Minibinder design against a chagasin domain protein from Cohnella

A tryptophan stands out on the target surface considered here, partway along a strand that begins among valines and glutamates and runs on to a phenylalanine near a loop methionine. The target is the proteinase inhibitor I42 chagasin domain-containing protein from Cohnella, and its partner is a 78-residue minibinder. All structures and effects on binding are a prediction model's estimates, not measurements.

Target sequence: MKQRVESGAAKDSFPSFAVQDEIVLTAVQVQQVEPTDEIRIGIEIGWDNSGVWDMGELEIMLRKGGPDGEVVEWSLESCFASALTKLTYKAVGGERSQTFYLTVRSPHGRAVIRGPYWLKASVRDVR

Starting binder: GFKIPNYDLRPIPIENPDGSYTYIIFLYDKDTGERYVYTFDAKEDKKEVVELDDVRVTMEYKGGNLVVRLKKIAPKHR

Predicted structure:
């Protein structure tokens, strides 16, 4: 393991908040990436449907290079009543410095972020 | 190069006479016009996976919670 970085918030460490338009939850940067290195990004988000009798809705994106950058991982989720979302992104090589932004949206306001939410990156030489 | 899938996802709960739930899961691909309907009977913990052309649909009931997730996959060819 050449590098491990993380950003986010533990459960119960922040006031929960509703999501509507796309927002950035957090971001991480990896550096000194070599062509044979594997970058692994882990995503964890605890959220629910706002306690109403309706299905929750959360769209999750991993963006590279900026808060409006290229989407490199995507998920659309629905829950009743709550979820702990876990996603993984993997890549080999690329730019020596790479920044990743975790964003979420819920167009109909049917999501509350309760925590935790984590964006965790690791870089290691594969073989 | 990553095309974001463009789906409407709408699970609808139907309460059974015994108090359990059956979910009717509507999925509509807004780019192609394809419609998908799944029935998911949430009586015990279970997980079902369906692969479409450009997404994997995961339907999981665990600990009293249903989660339906669409994740991008590579489009199918011939």
């Amino acid at each position: 393991m050449k590098q491990r970085v993380e950003s986010g918030a533990a459960k119960d460490s922040f006031p929960s908040f509703a999501v509507q338009d796309e927002i950035v939850l957090t971001a991480v940067q990896v550096q000194q990436v070599e062509p044979t290195d594997e970058i692994r990004i882990g995503i964890e988000i605890g959220w629910d449907n706002s306690g109403v009798w309706d299905m929750g809705e959360l769209e999750i994106m991993l963006r590279k290079g900026g808060p409006d950058g290229e989407v490199v991982e995507w998920s659309l989720e629905s829950c009743f009543a709550s979820a702990l979302t876990k996603l993984t992104y993997k890549a080999v090589g690329g730019e020596r410095s790479q920044t990743f932004y975790l964003t979420v949206r819920s167009p109909h306001g049917r999501a509350v972020i309760r925590g935790p939410y984590w964006l965790k990156a690791s870089v290691r030489d594969v073989r | 190069g990553f095309k974001i899938p463009n789906y409407d996802l709408r699970p609808i709960p139907i309460e059974n006479p015994d108090g359990s739930y059956t979910y009717i899961i509507f999925l509509y691909d807004k780019d192609t016009g394809e419609r998908y309907v799944y029935t998911f009977d949430a009586k015990e913990d279970k997980k079902e996976v369906v692969e479409l052309d450009d997404v994997r649909v995961t339907m999981e009931y665990k600990g009293g919670n249903l989660v339906v997730r669409l994740k991008k996959i590579a489009p199918k060819h011939r």

The binder's sixth strand pairs with the target strand, with binder Leu66, Val68 and Leu70 making backbone hydrogen bonds to target Phe80, Ser78 and Leu76, respectively. The binder's N-terminal loop lies over target Val71 and Trp74, and its first strand passes target Leu76, Ser78 and Met55. Each mutant is made from and compared with the baseline, meaning the best design so far, and all mutations are in the binder.

With F2V in place, the binder is predicted to fall far short of the baseline. Binder Phe2, in the N-terminal loop, spreads across target Val71, Val72, Glu73 and Trp74, whereas valine only grazes target Glu70. Valine is probably too small to hold the loop on this patch.

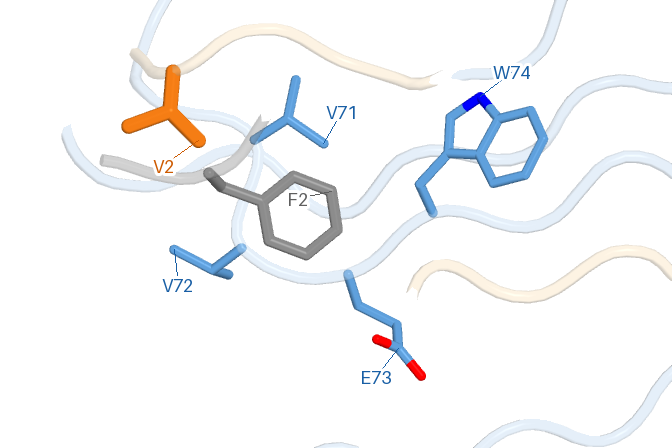
F2V is shown near target Val71, Val72, Glu73 and Trp74, with the old side chain gray, the new one orange and target residues blue. Each close-up shows one of several predicted models, with close polar atoms joined by dashes; the discussion ignores those that don't recur across predictions.

Should P5F be adopted, the target is expected to be held much more weakly. Binder Pro5 rests against target Trp74, and with phenylalanine there the model cannot place the binder reliably. Proline may both shape the loop and fit the indole ring in a way that a bulky aromatic cannot.

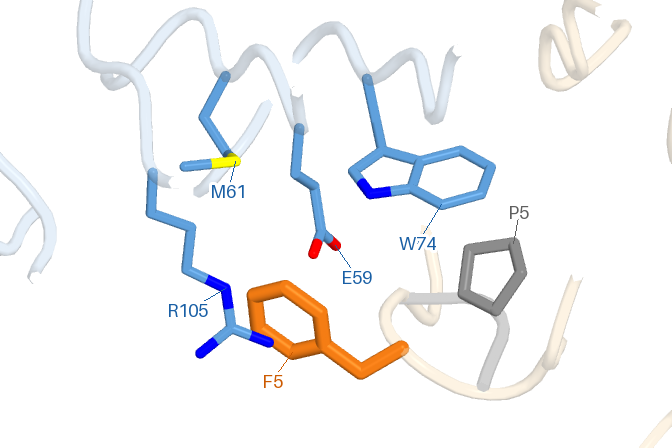
P5F is shown with target Glu59, Met61, Trp74 and Arg105.

When L66R and L70P are introduced together, the modelled complex is far weaker. Both binder leucines take part in the strand pairing, and Leu70 also lies against target Trp74 and Leu76. The mutant has no dependable binding geometry. Proline lacks the amide hydrogen that pairing uses, which makes it a natural suspect, but the arginine may share the blame.

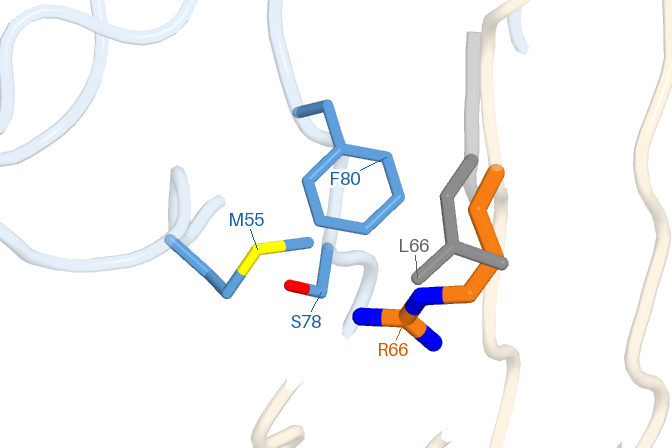
L66R is shown with target Met55, Ser78 and Phe80.

The P11I change seems to hurt predicted binding. Binder Pro11, in the first strand, touches target Met55 and Ser78. Isoleucine keeps Met55 but trades Ser78 for target Phe80, and binder Leu9 comes away from target Leu76. The branched side chain may shift the way the strand lies.

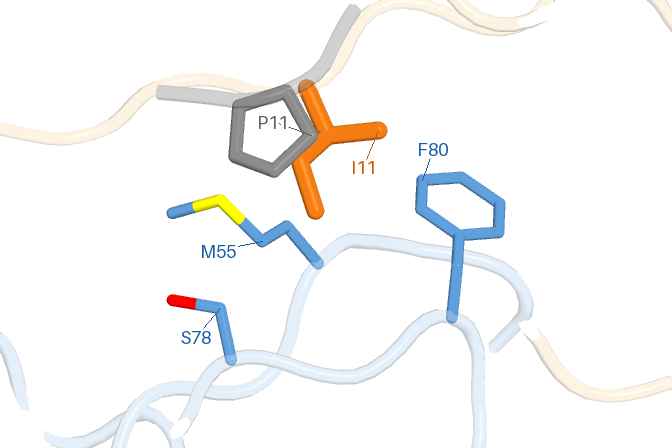
P11I is shown with target Met55, Ser78 and Phe80.

With P11V in place, the binder is computed to underperform the baseline by a wide margin. Valine likewise trades target Ser78 for Phe80 and separates binder Leu9 from target Leu76. New contacts from binder Pro13, Asn65 and Lys71 to target Trp53, Phe80 and Leu87, respectively, do not compensate. Since the smaller replacement also loses, proline's ring shape probably matters more than size.

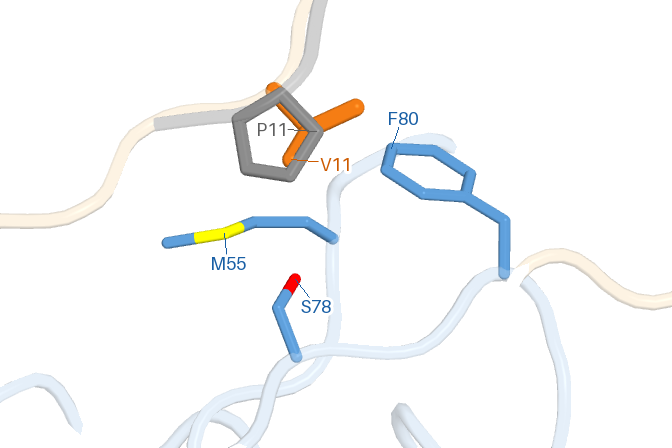
P11V is shown with target Met55, Ser78 and Phe80.

Should N65H be adopted, the predicted hold on the target weakens. Binder Asn65, in the sixth strand, hydrogen bonds to the backbone of target Ala81 and Ser82. Histidine does the same, so the contacts do not explain the loss.

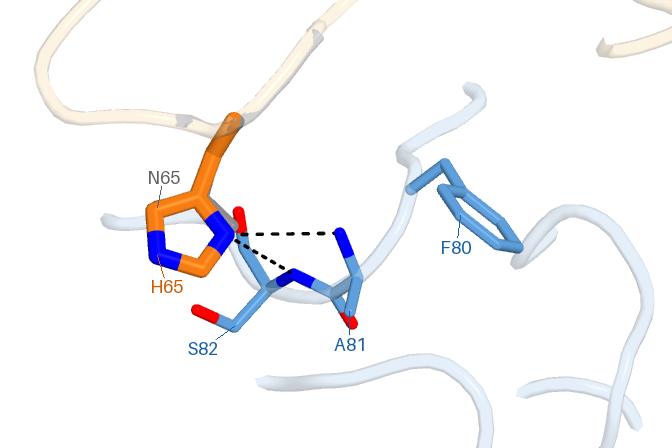
N65H is shown with target Phe80, Ala81 and Ser82.

When F2I and I4R are introduced together, the modelled complex is about as tight as before, and the baseline stays. Binder Ile2 gives up target Trp74 but adds backbone pairing with target Val71. Binder position 4 keeps Trp74 and leaves Val71, its arginine reaching target Met61 and forming a salt bridge with target Glu59, close to the like charges of target Arg63 and Arg105. Gains and costs may cancel, though this pair alone cannot separate them.

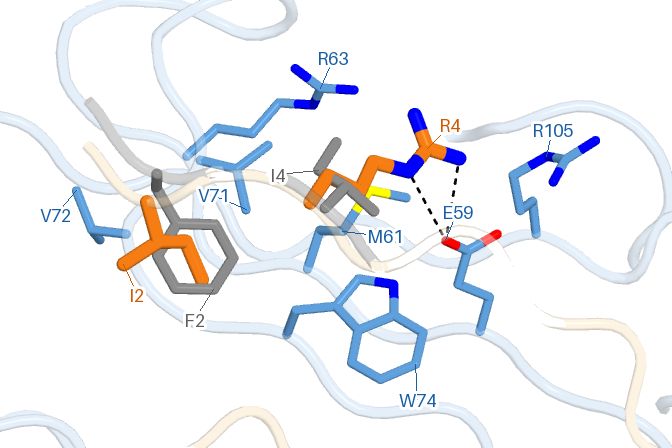
F2I and I4R are shown with target Glu59, Met61, Arg63, Val71, Val72, Trp74 and Arg105.

The combined I4N and Y21L change seems to hurt predicted binding badly. Binder Ile4 covers target Val71 and Trp74, while binder Tyr21, in the second strand, only brushes target Trp53. The model finds no convincing placement for the mutant. A polar asparagine on a hydrophobic patch is a plausible cause, but the tyrosine could also matter to the fold.

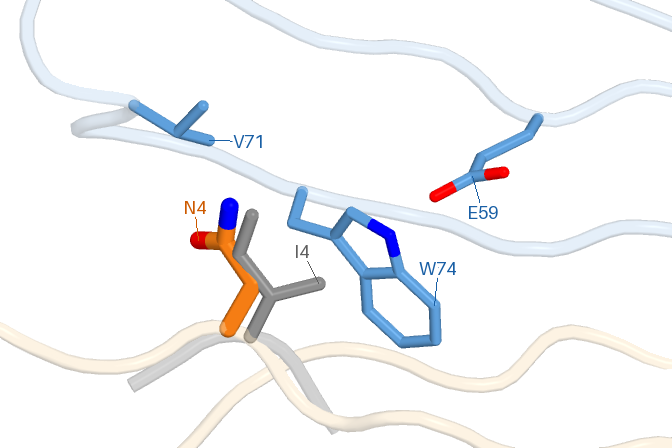
I4N is shown with target Glu59, Val71 and Trp74.

With V57A in place, the binder appears in the model to underperform the baseline. Neither residue at this fifth-strand position makes lasting contact with the target, and binder Leu9 merely gains a contact with target Glu77. The interface offers no clear explanation, and the cost may lie in the binder's own packing.

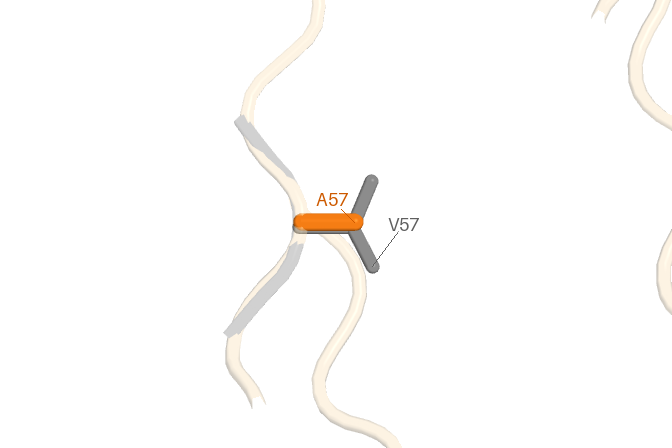
V57A is shown with no target residue near enough to draw.

Should N65Y be adopted, the target is expected to be held far more weakly. The hydrogen bonds from binder Asn65 to the backbone of target Ala81 and Ser82 disappear, leaving tyrosine simply leaning on Ala81. Histidine keeps those bonds and loses less, which suggests that both hydrogen bonding and compact size count here.

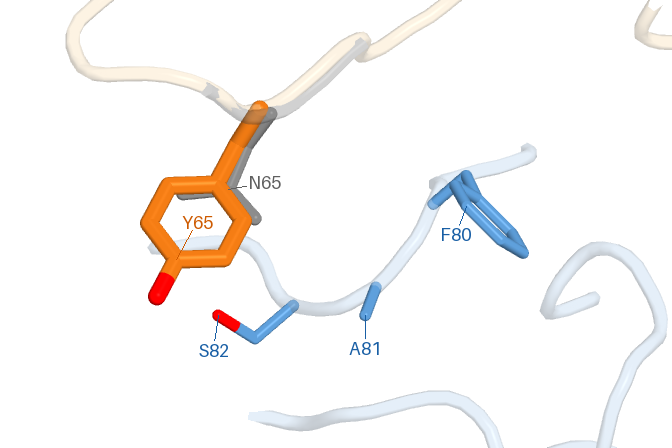
N65Y is shown with target Phe80, Ala81 and Ser82.

When L66F is introduced, the modelled complex is tighter, and this mutant becomes the baseline. Binder position 66 keeps its backbone pairing with target Phe80, and the new ring reaches target Met55. Binder Pro13 also meets Met55, and binder Asn65 settles against target Ser82. Methionine's polarizable sulfur sits well against aromatic rings, so better cover of Met55 is a likely source of the gain.

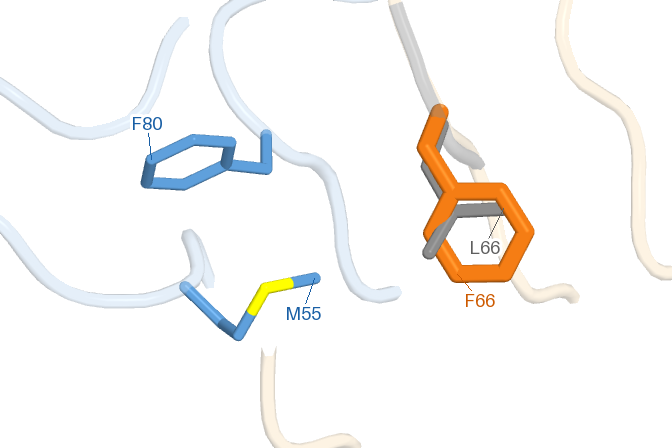
L66F is shown with target Met55 and Phe80.

The combined K71H and K72Y change seems to help predicted binding, and both mutations join L66F in the baseline. Binder Lys71 forms a salt bridge with target Glu73 and touches target Leu87, whereas histidine lies against Glu73 and hydrogen bonds to it. Binder Lys72 pairs with and rests on target Trp74, which tyrosine only skims. Elsewhere, the backbone of binder Gly1 gains a hydrogen bond to target Glu70. These mixed changes do not clearly explain the gain, and neither mutation can be credited alone.

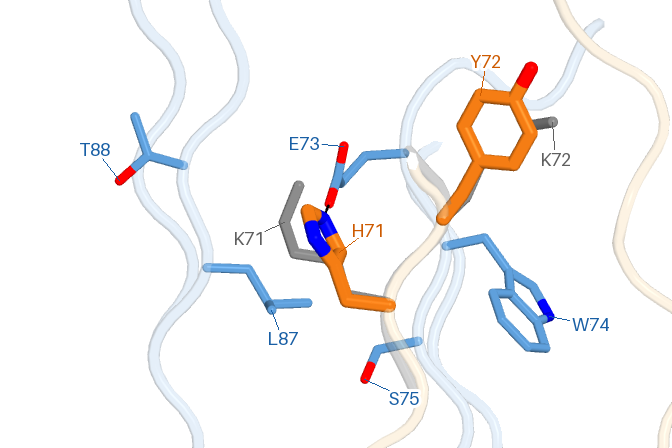
K71H and K72Y are shown with target Glu73, Trp74, Ser75, Leu87 and Thr88.

With I4R in place on its own, the binder is predicted to underperform the baseline. As before, arginine keeps target Trp74 but exchanges target Val71 for a salt bridge with Glu59, near target Arg63. Binder His71 gains target Leu87 and binder Tyr72 pairs with Trp74, without rescuing the result. The salt bridge probably cannot repay the lost hydrophobic contact and the nearby positive charge.

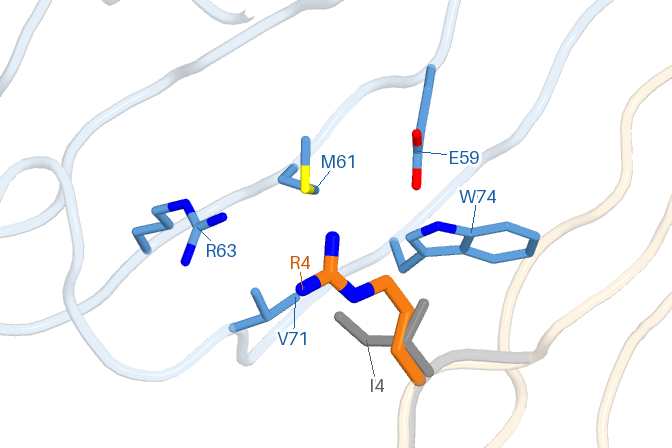
I4R is shown with target Glu59, Met61, Arg63, Val71 and Trp74.

Should P11I be adopted on this newer baseline, the computed hold on the target is far weaker. This time isoleucine keeps target Met55 and Ser78 while adding Phe80, and binder Arg10 gains contact with Met55 and a salt bridge to target Asp54. However, binder Leu9, Pro13 and Tyr21 lose target Leu76, Met55 and Phe80, respectively. Every replacement tried for binder Pro11 parts Leu9 from Leu76, suggesting that the proline positions its neighbors.

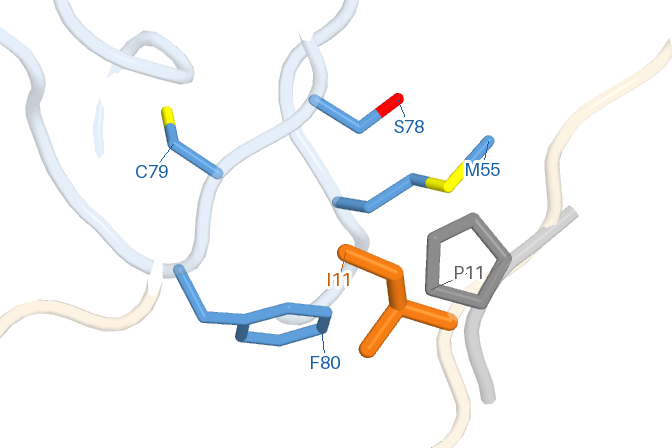
P11I is shown with target Met55, Ser78, Cys79 and Phe80.

When G1R is introduced, the modelled complex is weaker. The backbone of binder Gly1 hydrogen bonds to target Glu70, while arginine hardly meets that residue and forms no salt bridge despite its opposite charge. Glycine's flexibility may be what lets the chain end approach.

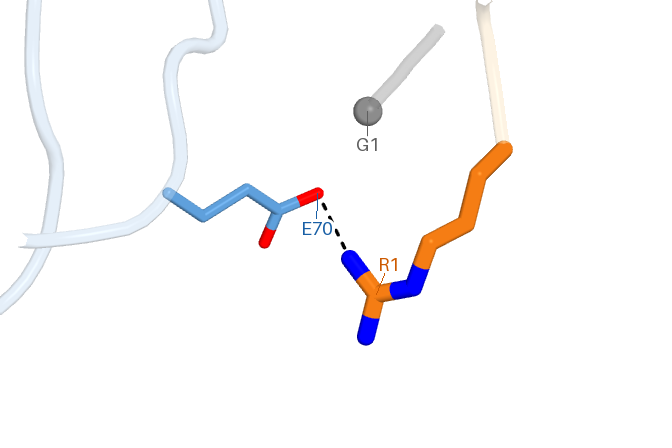
G1R is shown with target Glu70, the old binder laid onto the new pose.

The F2I change, now made alone, seems to help predicted binding and is carried into the baseline. Isoleucine gives up phenylalanine's contact with target Trp74, keeps target Val71, Val72 and Glu73, and adds backbone pairing with Val71. Binder Tyr72 now pairs with and lies against Trp74, and binder His71 reaches target Leu87. Isoleucine favors an extended backbone, but so does valine, which loses heavily in the starting design, so the extra hydrophobic reach probably matters too. The result also fits the idea that F2I offsets I4R in the earlier pair.

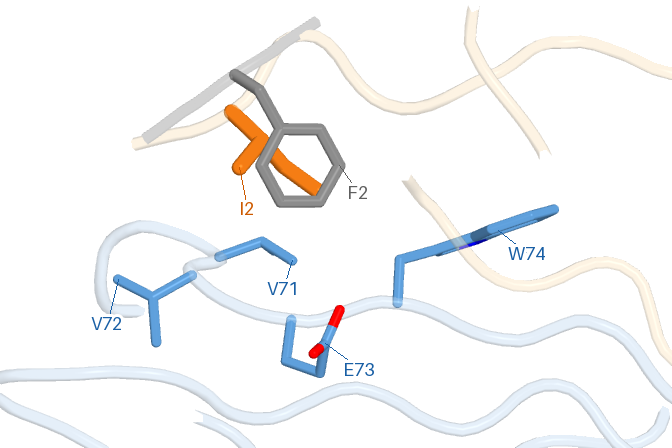
F2I is shown with target Val71, Val72, Glu73 and Trp74.

With V67F in place, the binder is predicted to fall far below the baseline. Binder Val67, within the pairing strand, sits against target Ala83, whereas phenylalanine meets target Cys79 instead. The ring may be too large for the space that valine fills.

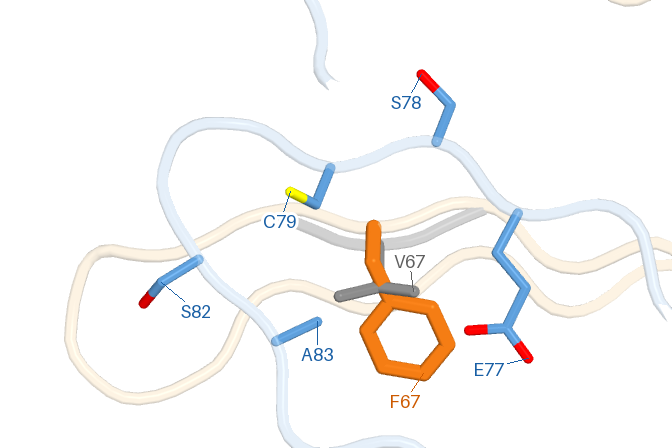
V67F is shown with target Glu77, Ser78, Cys79, Ser82 and Ala83.

Should V67H be adopted, the target is again expected to be held far more weakly. Histidine also leaves target Ala83 for Cys79. A polar ring and a nonpolar ring behave alike, which points to size and shape, or valine's preference for strands, more than to polarity.

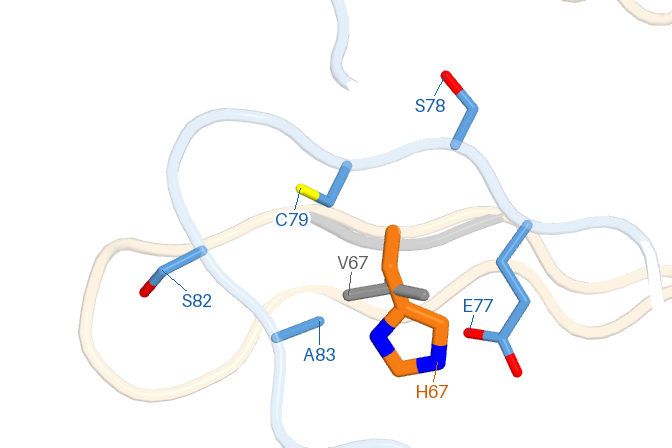
V67H is shown with target Glu77, Ser78, Cys79, Ser82 and Ala83.

The best design overall carries F2I, L66F, K71H and K72Y. It is predicted to bind far better than the starting binder, and its interface is modelled with confidence.

Final binder: GIKIPNYDLRPIPIENPDGSYTYIIFLYDKDTGERYVYTFDAKEDKKEVVELDDVRVTMEYKGGNFVVRLHYIAPKHR

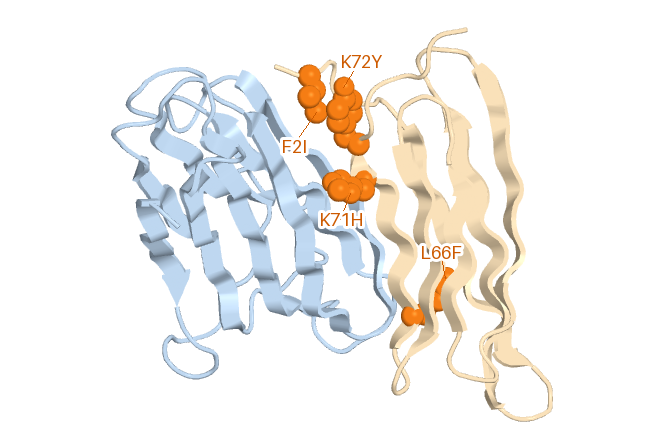
The whole final complex is shown with the target pale blue, the binder pale orange and the side chains that differ from the start as orange spheres.

The predictions favor a binder that pairs with the target strand from Trp74 to Phe80, here through the backbones of binder positions 66, 68, 70 and 72. Along that binder strand they prefer a compact asparagine at 65 for the backbone of target Ala81 and Ser82, phenylalanine at 66 for target Met55, and a small branched valine at 67 for target Ala83. Binder His71 and Tyr72 are favored as a pair, beside target Glu73 and Trp74. Binder Leu70 covers target Trp74 and Leu76, and binder Arg69 forms a salt bridge with target Glu77, though neither is tested alone.

Toward the binder's N-terminus, the predictions favor glycine at 1 by target Glu70, isoleucines at 2 and 4 around target Val71, proline at 5 on target Trp74, and proline at 11 by target Met55 and Ser78. They disfavor rings at binder positions 65 and 67, replacement of either proline, shrinking position 2 to valine or 57 to alanine, and probably proline within the pairing strand. Arginine at binder position 1 or 4 also lowers predicted binding, even with a target glutamate nearby.